# Fitting a minibinder to the quinol monooxygenase YgiN

This site on YgiN, a quinol monooxygenase from Actinomycetes, poses a problem of mixed chemistry. Its strands and helices set greasy side chains beside acidic and basic ones. A binder has to cover the former without stranding the latter, since burying a polar group costs it its water.

Target sequence: MYARHTFATGDPAMLDDAVTATRVQGHELLSGQPGFAGMSVFVDAALGKLLIGSFWDTEESCRASDETVREQRAKLLLPFAATLGREIFEVALAHQIREPGPGSAMRRLVIEFDPAETDARIEAFRAVIPSLDAIPGFCRSTLFIDRARGRAVVGSIYTDRAAMEAARAATAGVRERAGQHAGHAMAVRSLEEFDTVFYGAPSA

Starting binder, 76 residues: MKIKVSFKVEGEDYVVIRYRGAANIHYAENISTPVLSSSFISPDDLKRMINTEDLDELRELAEDAVRVFLKNYIRQ

In silico complex, binder last:
Amino acid sequence: MYARHTFATGDPAMLDDAVTATRVQGHELLSGQPGFAGMSVFVDAALGKLLIGSFWDTEESCRASDETVREQRAKLLLPFAATLGREIFEVALAHQIREPGPGSAMRRLVIEFDPAETDARIEAFRAVIPSLDAIPGFCRSTLFIDRARGRAVVGSIYTDRAAMEAARAATAGVRERAGQHAGHAMAVRSLEEFDTVFYGAPSA
Amino acid sequence: MKIKVSFKVEGEDYVVIRYRGAANIHYAENISTPVLSSSFISPDDLKRMINTEDLDELRELAEDAVRVFLKNYIRQ
Repeated sequence: MYARHTFATGDPAMLDDAVTATRVQGHELLSGQPGFAGMSVFVDAALGKLLIGSFWDTEESCRASDETVREQRAKLLLPFAATLGREIFEVALAHQIREPGPGSAMRRLVIEFDPAETDARIEAFRAVIPSLDAIPGFCRSTLFIDRARGRAVVGSIYTDRAAMEAARAATAGVRERAGQHAGHAMAVRSLEEFDTVFYGAPSA
Repeated sequence: MKIKVSFKVEGEDYVVIRYRGAANIHYAENISTPVLSSSFISPDDLKRMINTEDLDELRELAEDAVRVFLKNYIRQ
């Protein structure tokens, strides 16, 4: 299982139109590509941010679809976007105890590490994953990995934004324990928080 | 029109990009990936970032947001 994270920043006044275009025209474009396994759409409305997570059965289907749709994706988001980027990841782990619903919220944490430590980082996440179940409102956590760059994304979904915000202290403790388990602290590069506007990721 | 203001905090290079009604902070080396969410910028500060005609004020507000992020989340 592979994923592509497509991310844009743009005009907040155009964000709703960009979401609609993504859910209708974007979904039609992606679902027509071989290996498509689902997609989700997230926003940070105050900052005019859009994140699209698409899932693919293989690395080849993920990379081929990216090449096939690149120009149409850029054209679709052009009225909205000031910046547009994407990254491709292996889906290393997915853990779900509750289906994300309307009004759910997502925290996207980006970390970097020595690529040689990739397996140790995956095992550190696996070791702390059961402790997530005790966090009120926790739904799902997914570990995305770029082995060549030593880069990971942890995407964690909560029943709502209030639950996500209340979880910040508990998740900081989980992150500290994961660093101790792997023998090195994790280098946090970004932390972003979103509202879910469409959820269609494959079941865990 | 995009407004881009470069700045440095603790040895790392950033850019704040203002476009229409939004202001986002990116790493200067990889402007495709924003660094922060609205959670690190007070609503009043965000409103000032979006509306200020003083690019030094825009830079200072962005620097403060990065310092909050680094203090609370970047530590290993």

All structures and changes in binding here are predicted, not measured. Each variant mutates the best design so far, initially the starting binder, and is compared with it.

## S37->K + F40->M

Binder S37 lies against target E192 and E193, and binder F40 against target L191. Does this pair improve binding?

Result: No, predicted binding is on a par, so neither mutation is kept. K37 forms a salt bridge with target E193 but also approaches the positive R107 and R168, which may cancel the benefit. M40 still covers target L191.

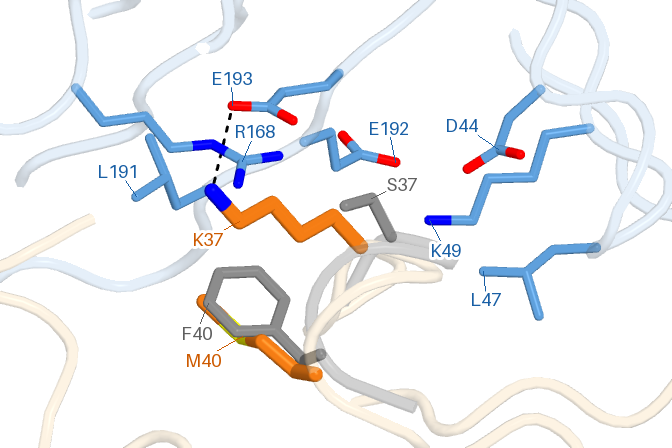
S37->K + F40->M near target R168, L191 and E193, with old side chains gray, new ones orange and target residues blue. Only one of the repeated predictions is pictured each time, with dashes for its possible hydrogen bonds; some don't hold up in repeat predictions, and the text doesn't count them.

## E12->Y + A22->E

Binder E12 makes a salt bridge with target R189, while binder A22 nestles against target P12. Do these mutations cost any binding?

Result: Yes, predicted binding falls sharply, and no reliable complex emerges. Losing the bridge or pushing an acid toward target P12 and D11 could each be responsible.

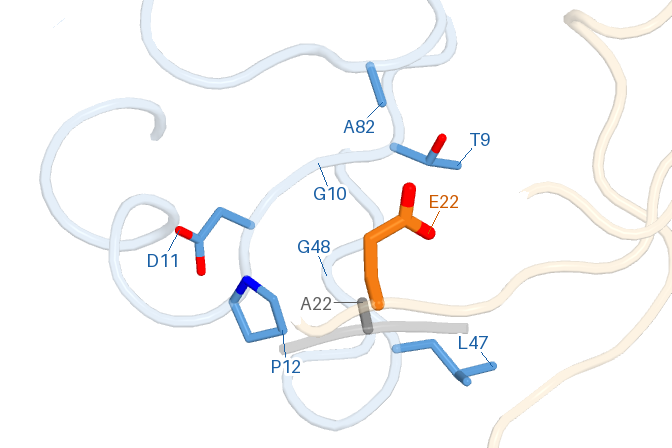
A22->E with target D11, P12 and L47.

## K8->T + R20->K

Binder K8 has no lasting contact with the target, and binder R20 rests on target D11. How is binding affected?

Result: Negatively, in the prediction. T8 stays off the interface and K20 still meets target D11. Binder K2 stops packing against target A82, but other contacts appear, leaving no clear explanation.

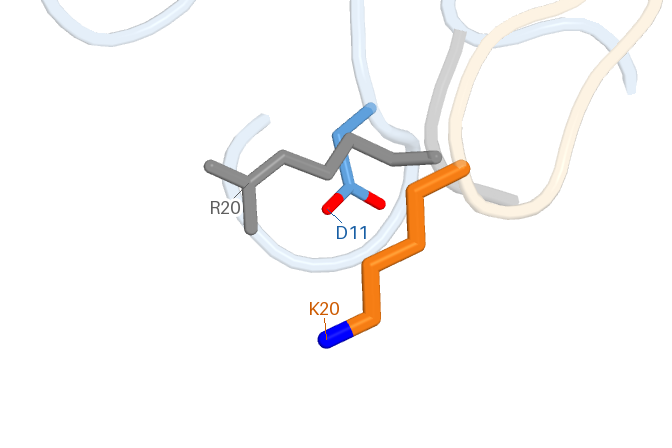
R20->K with target D11.

## A22->V + I74->N

Binder A22 contacts target P12, and binder I74 contacts target V188. Does this variant bind better?

Result: No, computed binding declines. V22 touches both P12 and L47 on the target, while N74 leaves target V188 for A187. A polar amide may be a poor substitute in that hydrophobic contact, though the valine could also contribute.

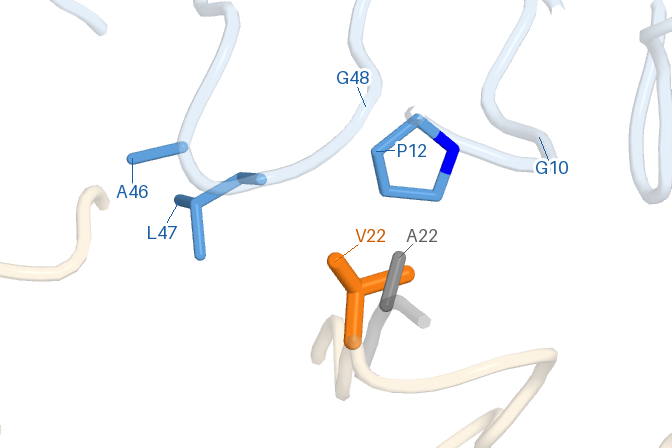
A22->V with target P12, A46 and L47.

## Y73->W + Q76->L

Binder Y73 sits on target L191, and the terminal Q76 makes no consistent contact. Is there a cost in binding?

Result: No, the design gains predicted binding and becomes the best so far. W73 contacts target L109, R175 and V188, and L76 contacts target R168 and L191. Both hydrogen-bond to target R175 through their backbones. The larger nonpolar surfaces probably suit this patch of aliphatic side chains and arginine stems, although their contributions cannot be separated here.

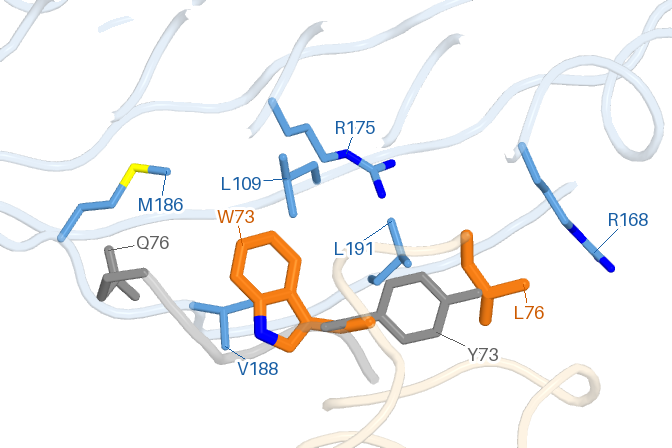
Y73->W + Q76->L near target L109, R168, R175, V188 and L191, with the old binder overlaid on the new pose.

## N24->Y + I31->N

Binder N24 touches target T9 and hydrogen-bonds to the backbone of target L47. Binder I31 only grazes target T83. What happens to binding?

Result: The predicted effect is strongly negative. Y24 bonds to the backbone of target G10 instead, and binder Y19 loses its packing against target G10 and D11. The new ring may crowd its neighbor out. N31 remains marginal to the interface but could matter to the loop.

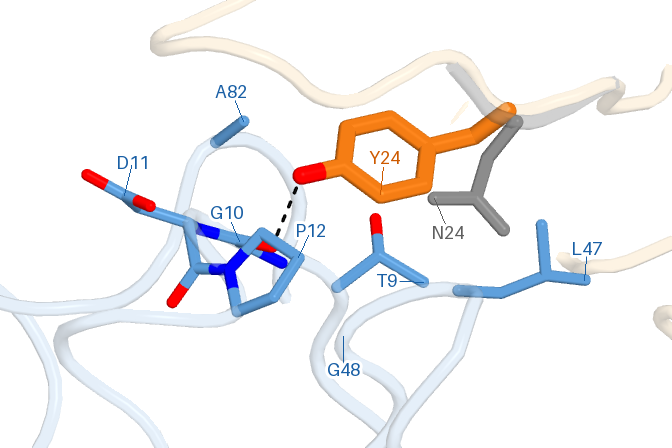
N24->Y with target T9, G10, D11 and L47.

## V35->K + L36->G

Binder V35 pairs backbone to backbone with target L191, and the backbone of binder L36 bonds to target K49. Does binding improve?

Result: No, modelled binding drops. K35 reaches target R189, but both original hydrogen bonds vanish, as does the contact between binder F40 and target L191. Side chains help set backbone shape, so a flexible glycine might loosen this loop.

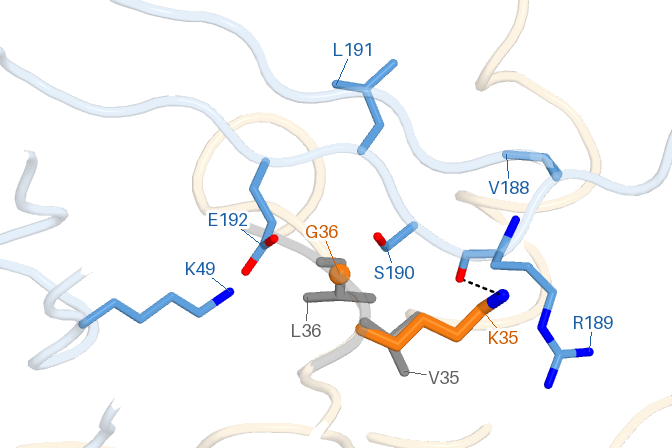
V35->K + L36->G with target K49, R189 and L191.

## Y27->H + L76->Q

Binder Y27 lies along target R189 and bonds to its backbone. Binder L76 touches target R168, R175 and L191. Do we give up any binding?

Result: No, predicted binding rises, making this the best design so far. H27 keeps the tyrosine's contacts and adds a hydrogen bond to target R189, plausibly because neutral histidine can accept one from arginine. Q76 has no stable contact, while binder S39 gains a bond to target R161. With position 76 back to glutamine, the design carries forward only H27 and W73 as changes from the start.

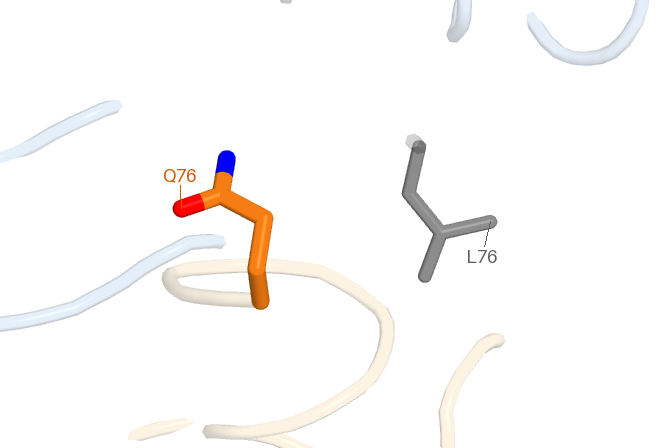
L76->Q with the old binder overlaid on the new pose and no target residue near enough to draw.

## I31->P + S32->T

Binder I31 now has no regular target partner, and binder S32 leans on target F7. How does binding respond?

Result: It doesn't really, in the prediction, so the best design stands. P31 and T32 merely brush the target. Binder T33 picks up contacts with target F7 and E192, perhaps offsetting a lost salt bridge between binder E29 and target R189.

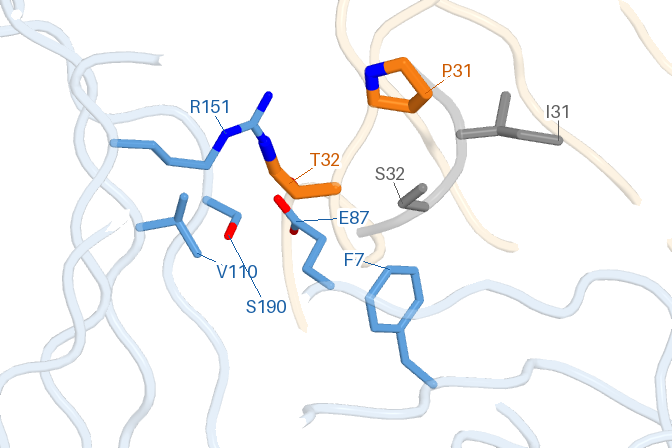
I31->P + S32->T with target F7, E87 and R151.

## N30->D + S32->T

Binder N30 skims target R151, and binder S32 contacts target F7. Is this version an improvement?

Result: No, computed binding is about level, and the pair is set aside. D30 bridges to target R149 and R151 but sits near the negative E87, and T32 shifts to target G85. Binder H27 also loses a bond to target R189, so gains and losses may balance.

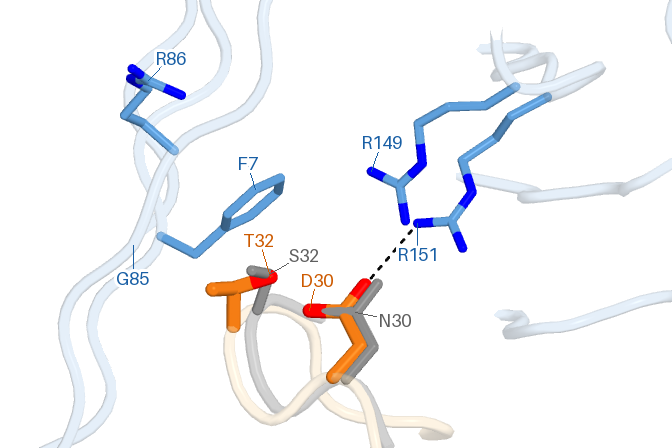
N30->D + S32->T with target F7, G85, R149 and R151.

## R20->K + N51->Q

Binder R20 now both packs against target D11 and forms a salt bridge with it. Binder N51 has no steady partner. Does the swap cost binding?

Result: No cost; predicted binding holds, though without a gain the variant is not adopted. K20 retains the packing but not the bridge, and Q51 stays clear. Lysine seems tolerable here, hinting that the earlier decline with R20->K involved K8->T or the different background.

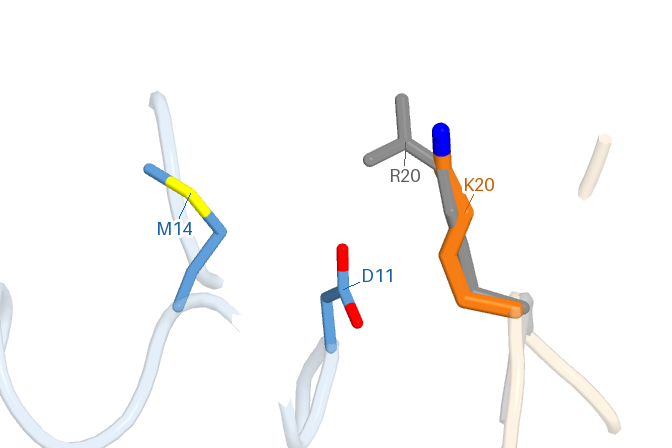
R20->K with target D11 and M14.

## E29->D + L36->M

Binder E29 pairs with the charge of target R189, and binder L36 bonds through its backbone to target K49. What is the effect on binding?

Result: Little or none is predicted, and the best design is unchanged. Both interactions survive. The shorter acid still reaches, and methionine probably supports the loop much as leucine does.

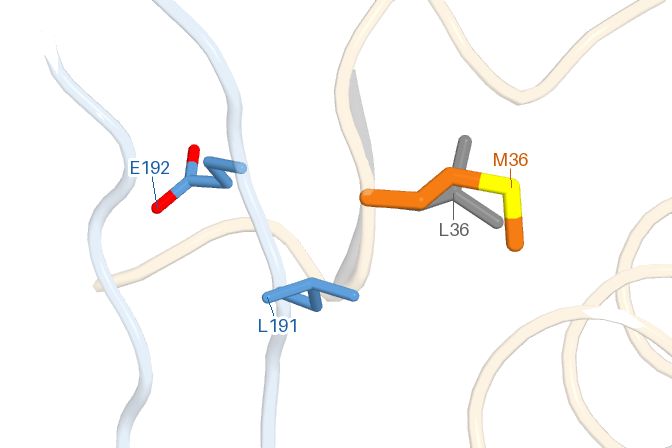
L36->M with target L191 and E192.

## S32->T + N51->Q

Binder S32 rests against target F7, while binder N51 makes no lasting contact. Do they bind better as threonine and glutamine?

Result: No, predicted binding weakens. T32 touches target F7 and G85, and Q51 still finds no partner. Each mutation has appeared in a neutral variant, and the contacts do not explain this decline.

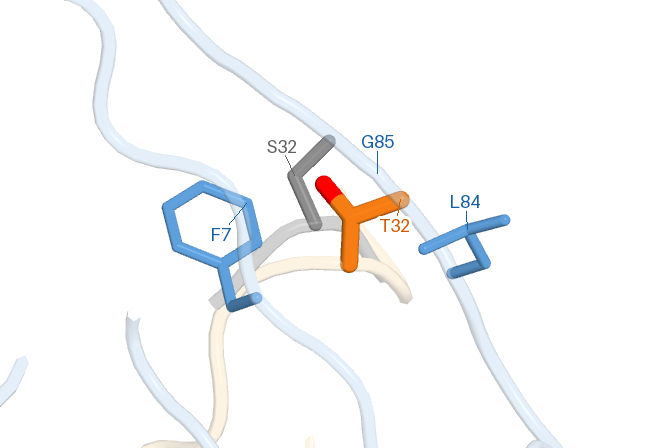
S32->T with target F7, L84 and G85.

## I17->V + I41->K

Binder I17 and I41 make only glancing contact with target T83 and L47, respectively. Is any binding sacrificed?

Result: Yes, a great deal in the prediction. V17 still grazes target T83, and K41 has no settled contact. Binder S39 loses its bond to target R161, and binder I74 lets go of target L191. The isoleucines may support the binder's own fold, so that shrinking one or charging the other disturbs the interface indirectly.

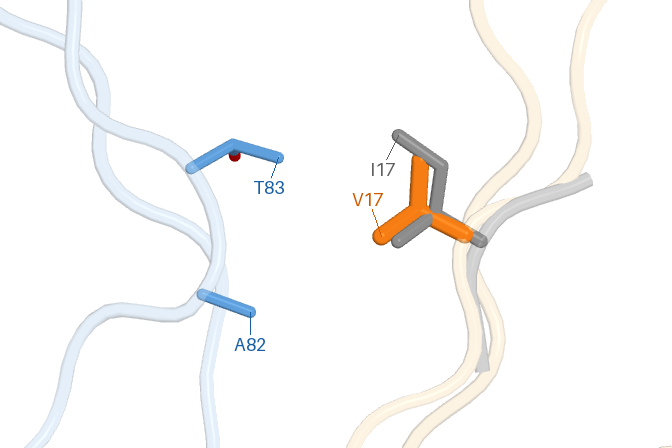
I17->V with target A82 and T83.

## T33->S + W73->Y

Binder T33 lightly touches several target residues, including F7 and R151. Binder W73 now packs against target R168 and bonds through its backbone to target R175. How does binding change?

Result: For the worse, as modelled. S33 stays peripheral, while Y73 only brushes target R175, losing both tryptophan interactions. This fits the earlier gain with W73, although neither variant changes that position alone.

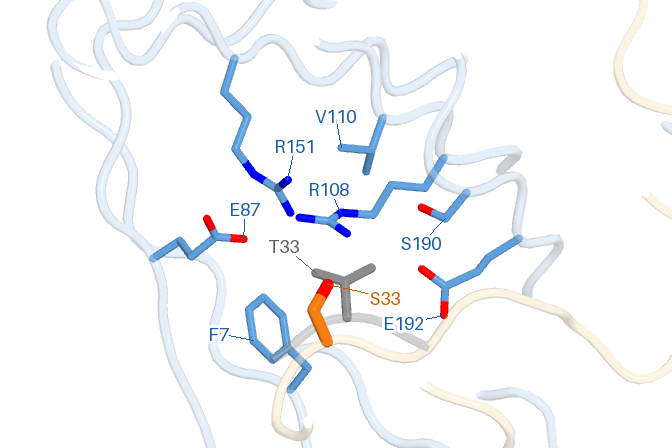
T33->S with target F7, E87 and R151.

## G21->W + V35->N

Binder G21 just touches target D11, P12 and A46, and binder V35 shares a backbone hydrogen bond with target L191. Is binding improved?

Result: No, predicted binding declines steeply, with no dependable bound structure to inspect. Tryptophan may not fit the glycine's loop, or asparagine may unsettle the backbone pairing.

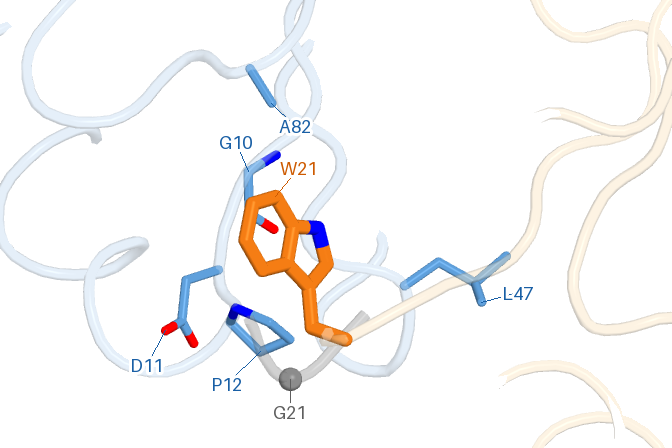
G21->W with target D11, P12 and L47.

## The best design

The overall best carries Y27->H + Y73->W. It is predicted to bind far better than the starting design, with a confidently modelled interface.

Final sequence: MKIKVSFKVEGEDYVVIRYRGAANIHHAENISTPVLSSSFISPDDLKRMINTEDLDELRELAEDAVRVFLKNWIRQ

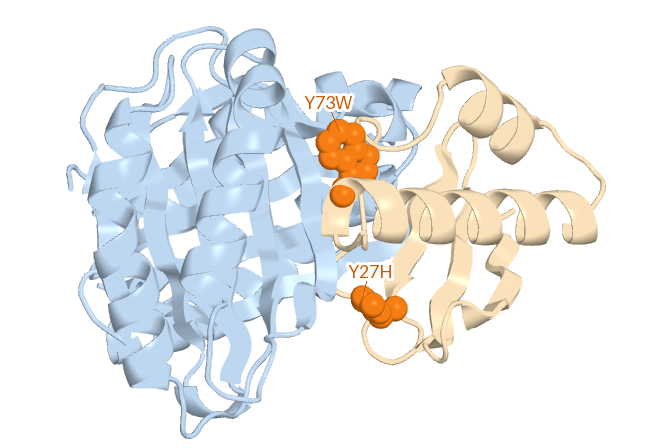
The final complex, with the target pale blue, the binder pale orange and side chains that differ from the start as orange spheres.

## What this target wants

The predictions favor surrounding target R189 with complementary groups: acids at binder positions 12 and 29, and a hydrogen-bonding histidine at 27. Nearby they favor broad nonpolar side chains, with binder F40, F69 and I74 on target L191, I74 also on V188, and tryptophan at 73 against target R168.

The binder's loop at 35 to 39 supplies hydrogen bonds: V35 and L36 through their backbones to target L191 and K49, and the serines to target D44, R161 and E193. At the patch around target D11, P12 and L47, the favored arrangement keeps binder G21, A22 and N24 compact, beside aromatic Y19 and a basic residue at 20.

Because mutations came in pairs, the warnings are tentative. The predictions argue against bulk or charge in those compact positions, against replacing V35 with a polar residue or L36 with glycine, and against disturbing isoleucines 17, 41 and 74. New salt bridges placed beside like charges bring no predicted gain.